# A helical minibinder against hemerythrin

The target is hemerythrin from Arcobacteraceae, a member of a family of helical diiron proteins.

Target sequence: MLINKELLPLVDMDFMNETHFEDVDLINELHQSIVTYEKDSSNENFEILKLQYKNWQNHTINHFKTEEDEMQKKGFFAYPFHKGEHDSNLYEIDTVWKNFEAKKDINELKNYIEKDLVDWLTNHILSMDTVTARFFKTGMSPCGMH

Starting design: MPTLAEFIIEYFKAYMKNRFEYFRRKYGPEAKKKLEEDLKANRKELREVLKYVKDEKELKKVLKEIREYVKKLQ

Predicted structure:
Amino acid sequence: MLINKELLPLVDMDFMNETHFEDVDLINELHQSIVTYEKDSSNENFEILKLQYKNWQNHTINHFKTEEDEMQKKGFFAYPFHKGEHDSNLYEIDTVWKNFEAKKDINELKNYIEKDLVDWLTNHILSMDTVTARFFKTGMSPCGMH
Amino acid sequence: MPTLAEFIIEYFKAYMKNRFEYFRRKYGPEAKKKLEEDLKANRKELREVLKYVKDEKELKKVLKEIREYVKKLQ
Repeated sequence: MLINKELLPLVDMDFMNETHFEDVDLINELHQSIVTYEKDSSNENFEILKLQYKNWQNHTINHFKTEEDEMQKKGFFAYPFHKGEHDSNLYEIDTVWKNFEAKKDINELKNYIEKDLVDWLTNHILSMDTVTARFFKTGMSPCGMH
Repeated sequence: MPTLAEFIIEYFKAYMKNRFEYFRRKYGPEAKKKLEEDLKANRKELREVLKYVKDEKELKKVLKEIREYVKKLQ
């Protein structure tokens, strides 16, 4: 198990925590598919890995859209910057898969998931998501503050 | 409860740190240059955010905090 959900940082909004837990479940399943493909690089295990990667990628797209829609609804002051960080991460997710599909370098994919993604997710939750969720909790709106 | 200016400072420090770490993975020693290019590319969006800070003294504080934080990243 790559990520322990019990150690995952919580933010002040339940819907964000729930989608973060769903992300972690999918990342752990994907990681298992990576380990399996590392041991046995059959076509069958490649197709399982591809399915798990695409499921996680699609969940991440929907997760970010849900947060972004709430940011727009609540008038979050930094929506374009938060969306930019999400878009950058989605671009990396897609690029990593395309590189793996072309090169079949399982060590590059494994390192991305185990190190780069885990670091990004942890830092994003602890910093940007934490401030965003706190802003949501306040009910503050820049338009309504004056 | 934090003021809007305090939320902006806290959020942009988080943004800059996360973006810097990404650039460090991709560009190594050029990471700070890439962060500065990113901030310049988003300057219009930053100006729109800063318009929410109506008090001029608070606005100068926000800008100072952002500039000083960029200098500290390594």

The starting design has 74 residues in three helices. Helix 1 lays F7, Y11, F12 and Y15 across a largely hydrophobic patch that includes the target's F76, F77, A78, F81, M128 and V131. Around that patch, binder E10 forms a salt bridge with target R134, while binder R19 and R25 reach acidic residues. Helix 2 leans on the target's F77 and F81, and helix 3 makes no steady contact.

All structures here are modelled, and each mutation's effect on binding is judged in silico from the predicted interface, not by experiment. Each variant is built on the running best and compared with it.

## Helix 1 and the N-terminus

Y11F, in the middle of helix 1, underperforms the starting design in silico. The tyrosine packs against the target's F76, F77, A78, H82, M128 and V131, and hydrogen bonds to both the side chain and the backbone of H82. Phenylalanine keeps that packing and adds F81, but has no hydroxyl to make the bonds. Binder F7, F12 and A14 also give up some packing. In this setting, the hydroxyl probably helps seat the helix.

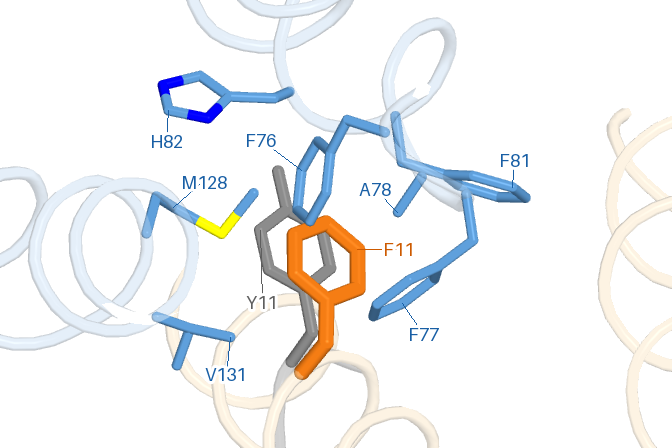
Y11F among target F76, F77, A78, F81, H82, M128 and V131, with the old side chain in gray, the new one in orange and the target's residues in blue. Each close-up shows one of several predicted models, with close polar atoms joined by dashes; the discussion ignores those that don't recur across predictions.

R19M, further along the helix, underperforms by a wide margin. The arginine forms a salt bridge with target E85 and a hydrogen bond with S88. Methionine is also long and flexible, but it is uncharged and cannot replace either interaction. The binder can no longer be placed reliably, which suggests that this polar anchor helps fix its position.

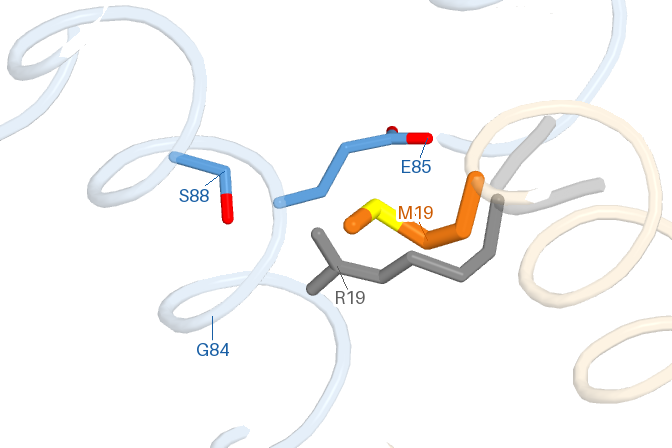
R19M beside target G84, E85 and S88.

With Y11M, the variant falls far short of the starting design, and its placement on the target becomes uncertain. Methionine stays hydrophobic but gives up both the flat ring and the hydroxyl that bonds to target H82. Since phenylalanine costs less here, the ring itself seems to matter in a site lined with aromatic residues.

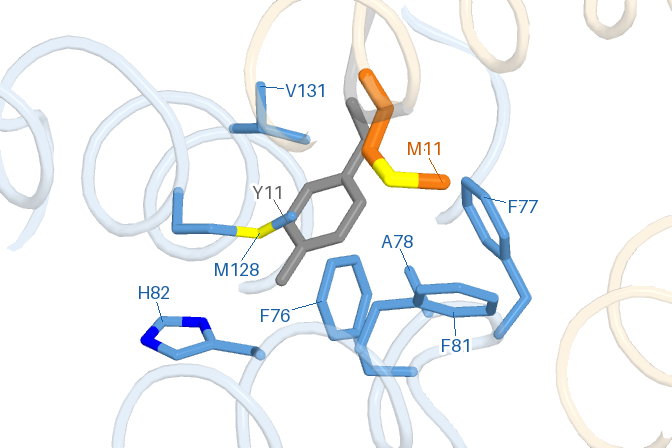
Y11M with target F76, F77, A78, F81, H82, M128 and V131.

M1K, at the binder's N-terminus, also underperforms heavily. Methionine rests on target T138, whereas lysine finds no lasting partner. Further in, binder Y11 loses its bond to the H82 side chain and N18 loses its bond to S127, although Y11 and Y15 gain some packing. A small change at the edge appears able to unsettle hydrogen bonds well along the helix.

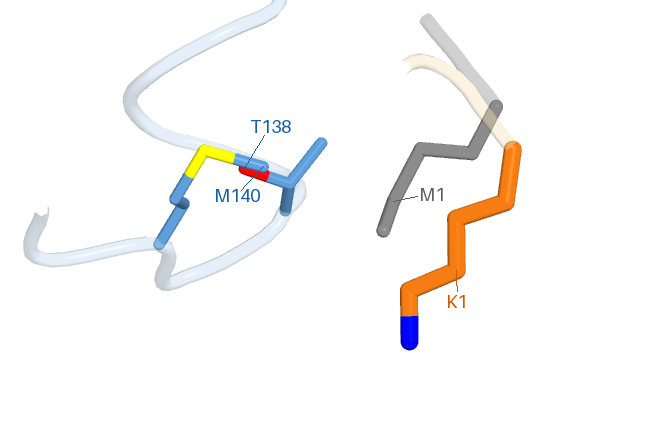
M1K near target T138 and M140.

Combining L4Q, F12Y and R19Q, all in helix 1, gives a variant that strongly underperforms and has no dependable modelled placement. L4Q puts a polar amide where leucine covered target F77 and M140. F12Y adds a hydroxyl to the ring against A78 and F81, and R19Q removes the charge facing E85. The result with R19M makes the last a plausible cause, but the three effects cannot be separated.

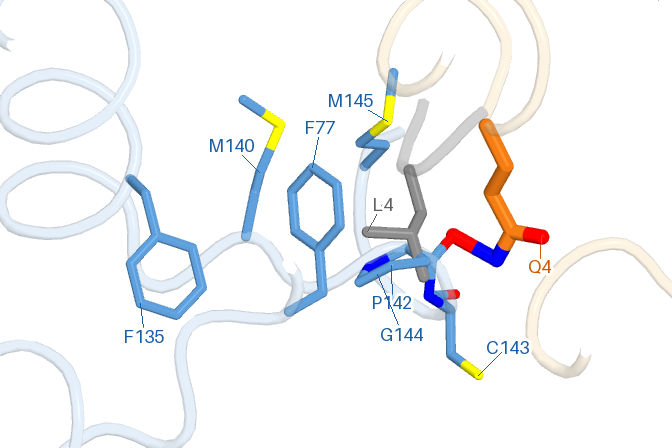
L4Q with nearby target residues including F77, F135, M140 and P142.

The pair I8T and A14S does far worse than the starting design in silico. In helix 1, I8 lies against target F77 and A14 against S127 and M128. Both mutations bring a hydroxyl to a spot held by a nonpolar side chain, and both new residues favor helices less. Either effect could explain why the binder's position is now unclear.

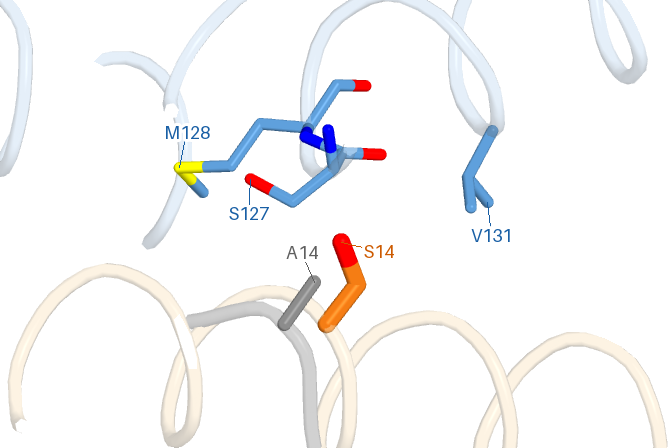
A14S facing target S127, M128 and V131.

Y11L, F12Y and Y52D together underperform severely, again leaving the binding geometry unresolved. Leucine removes the central ring and its bonds to target H82, and tyrosine makes position 12 more polar. In helix 2, aspartate replaces a ring that covered target F77 and P142 with a short, charged group. The outcome fits a need for an aromatic residue at position 11, without isolating it.

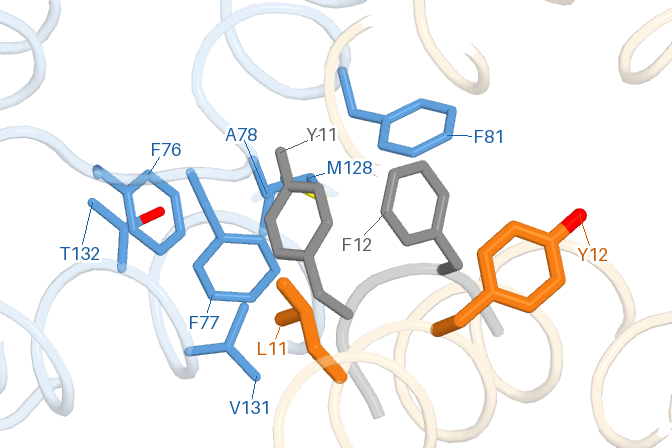
Y11L and F12Y with target residues including F76, F77, A78, F81 and M128.

P2E, in the N-terminal loop, outperforms the starting design in silico. Proline only grazes target M140, while glutamate forms a salt bridge with R134, which already pairs with binder E10. The gain probably comes from giving an underused edge position a charge that complements the target. This variant becomes the running best.

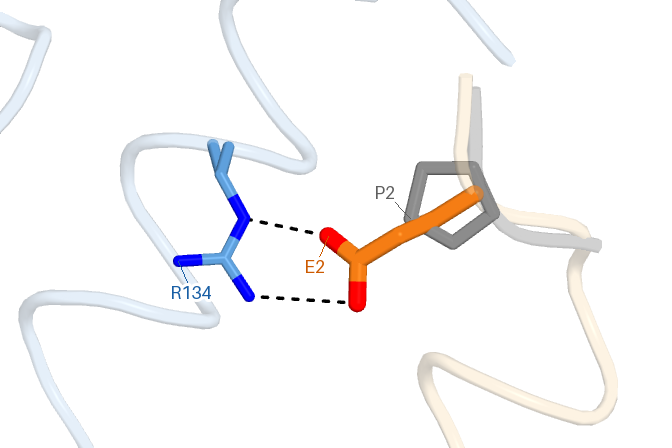
P2E beside target R134.

## Where helices 1 and 2 meet the aromatic patch

F12S, L46E and V49I, made together, leave the variant far behind the running best. Serine at position 12 of helix 1 loses the packing that phenylalanine had on target A78 and F81. In helix 2, position 46 only brushes F81 with either side chain, but now carries a charge beside that ring. Isoleucine at 49 keeps F77 and adds F81. Losing the F12 ring is a likely cost, though L46E may also disturb the binder's own packing.

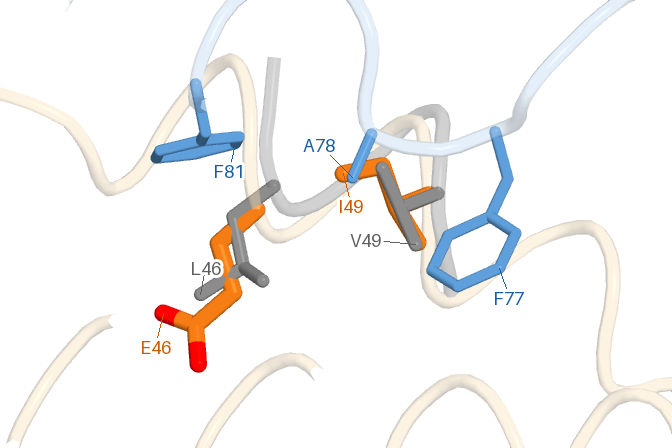
V49I and L46E near target F77, A78 and F81.

A variant with E10T, Y11W and E45A underperforms sharply, and no convincing complex emerges. Threonine cannot keep the salt bridge between binder E10 and target R134. Alanine has less reach than E45, which lies along target P80 and F81 from helix 2. Tryptophan is aromatic but may be too bulky for the site at position 11, although it is not tested alone.

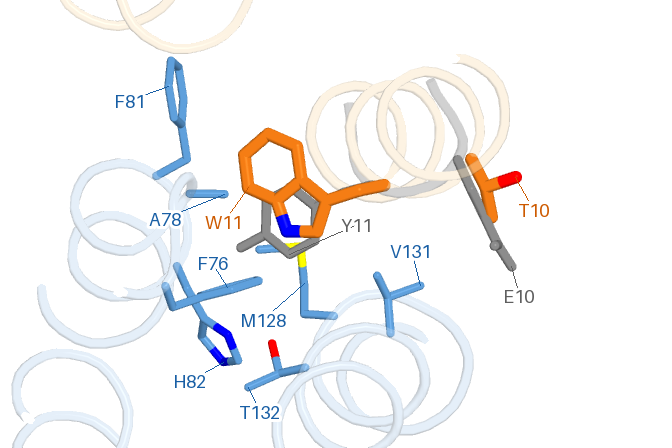
Y11W and E10T with target residues including F76, F81, H82, M128 and V131.

## Helix 3, the periphery and the central site

K17N in helix 1 and L63M in helix 3 jointly outperform the running best. Neither position touches the target steadily before or after, yet the binder shifts. Binder Y11 gains target F81, A14 gains V131 and Y15 gains S127. Meanwhile E2 loses its salt bridge to R134, and F7 leaves V131 and R134. The effect is presumably indirect and cannot be assigned to either mutation. Both join P2E in the running best.

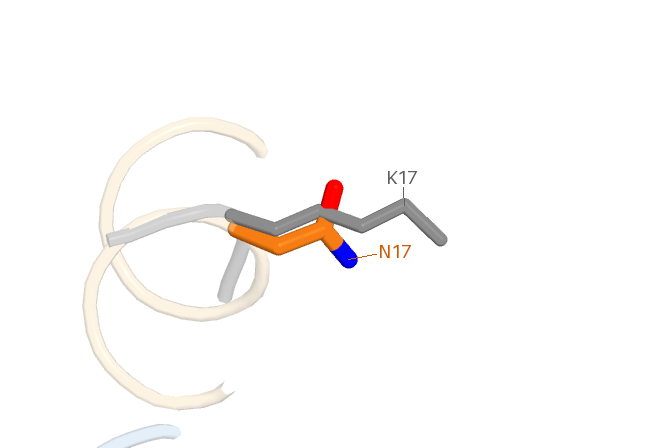
K17N, with the old binder laid onto the new pose and no target residue close enough to draw.

E56M, in helix 3, underperforms markedly. Neither glutamate nor methionine holds a target contact here, but the binder moves again. The bridge from binder E2 to target R134 returns, as does packing of L4 on M140 and F7 on V131. The contacts just gained by Y11, A14 and Y15 disappear. This exchange does not by itself explain so large a drop.

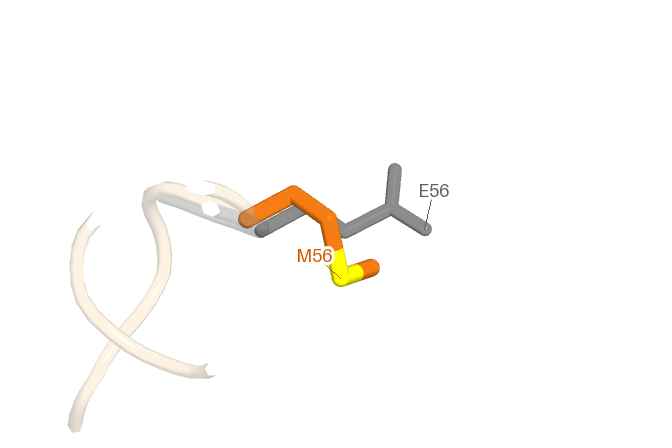
E56M, with the old binder laid onto the new pose and no target residue within drawing range.

When I8A, Y11F and E56M are combined, the variant outperforms the running best. Alanine at 8 still touches target F77 with less bulk, and M56 stays off the target. In the running best, Y11 already lacks its hydrogen bonds to H82, so removing the hydroxyl may now cost little. As the binder shifts, F11 leaves F77, keeps F76, A78, F81 and V131, and adds H82 and M128. The bridge from binder E2 to R134 returns, while A14 and Y15 lose some packing.

Y11F and E56M each underperformed alone, so their effects evidently depend on the surrounding sequence. The smaller A8 may let the ring settle differently, but no variant isolates it. All three mutations are carried forward.

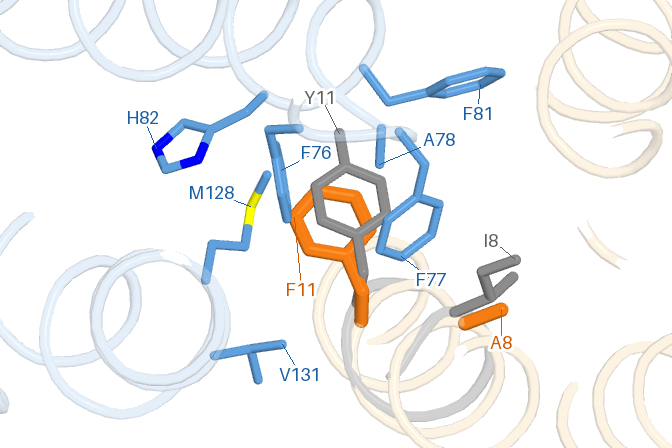
Y11F and I8A with target residues including F76, F77, F81, H82 and M128, the old binder laid onto the new pose.

Two charge reversals, R43E in helix 2 and K60E in helix 3, together underperform by a long way. Neither site has a steady target partner. Elsewhere, binder L4 loses target P142, F7 loses T138 and F11 loses F81, while Y15 and Y52 gain packing. The added negative charge may upset the bundle or suit the acidic target poorly, but the contacts do not settle the cause.

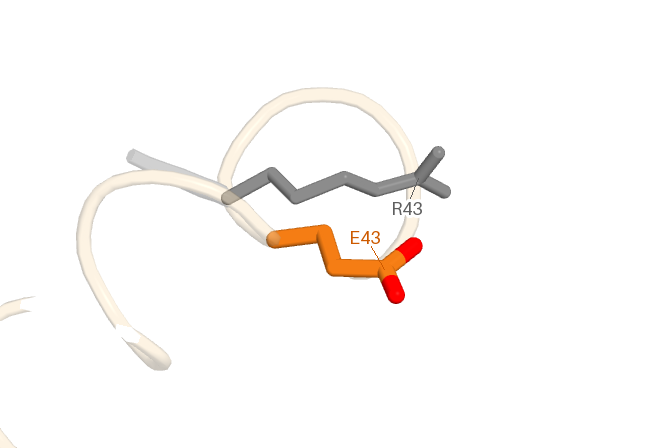
R43E, with no target residue near enough to be drawn.

L39Y, in helix 2, likewise falls well below the running best in silico, a large loss for a position that holds no target contact with either residue. Binder Y15 gains target M128, but L4 loses P142, F7 loses V131 and F11 loses F81. The larger ring may alter how the helices pack and so how helix 1 is presented.

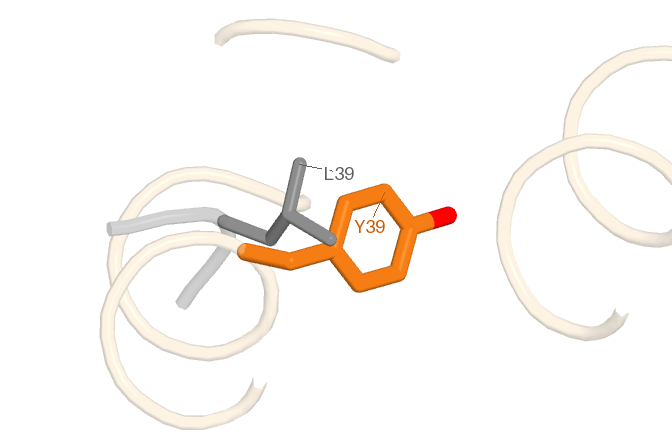
L39Y, with no target residue in drawing range.

L4E, F11Y and V49R together underperform greatly. Glutamate at 4 keeps only target P142, abandoning F77 and M140. Arginine at 49 loses all of valine's packing on F77, A78, P80 and F81. Tyrosine at 11 restores a hydrogen bond to H82 but no longer packs on F81, and binder R19 loses its bond to S88. Placing charges against hydrophobic surface is the likeliest cause, so this says little about tyrosine alone.

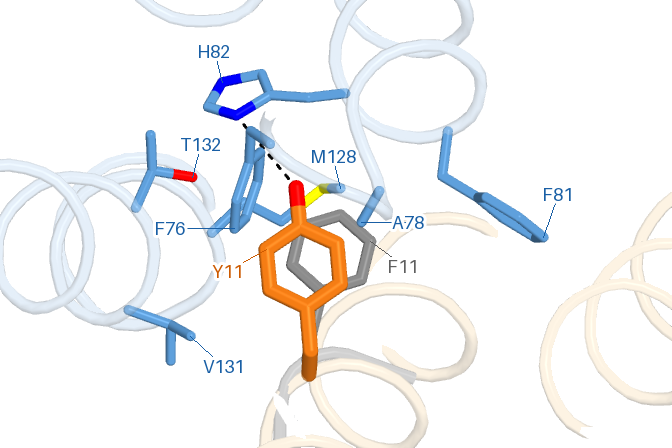
F11Y with target residues including F76, A78, F81, H82, M128 and V131.

## The resulting interface

The best design overall carries P2E, I8A, Y11F, K17N, E56M and L63M. It far outperforms the starting design in silico, and its interface is predicted with confidence.

Final design: METLAEFAIEFFKAYMNNRFEYFRRKYGPEAKKKLEEDLKANRKELREVLKYVKDMKELKKVMKEIREYVKKLQ

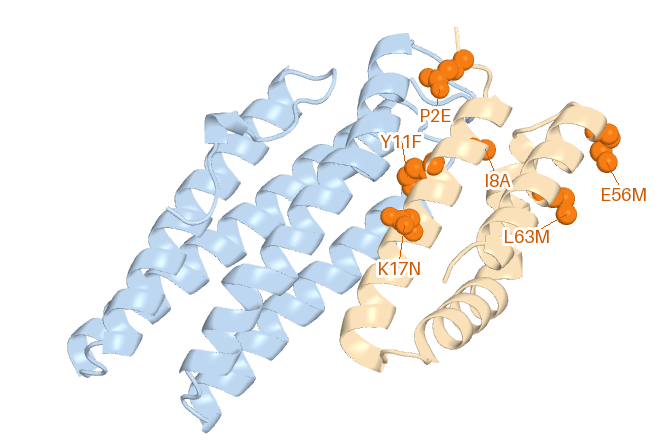
The final complex, with the target in pale blue, the binder in pale orange and the side chains that differ from the start as orange spheres.

## What the target wants

The predictions favor an aromatic ring at binder position 11, among the target's F76, A78, F81, H82, M128 and V131. Tyrosine does better in the starting design, while the best design carries phenylalanine. Around it, they favor hydrophobic cover for the target's F77, F81 and M140, supplied by binder L4, F7, F12 and V49, with alanine sufficient at 8 and 14. Much of that evidence comes from combined mutations, and F7 is never varied.

At the rim, the predictions favor complementary charges: glutamates at binder positions 2 and 10 for target R134, and arginine at 19 for E85 and S88. The untested R25 and K26 also pair with target E92, and R25 with D116.

The predictions argue against losing the ring at 11 or the arginine at 19, against lysine at 1, and against polar or charged groups on the hydrophobic face. Positions away from the target also need care, since mutations there can move the predicted outcome in either direction.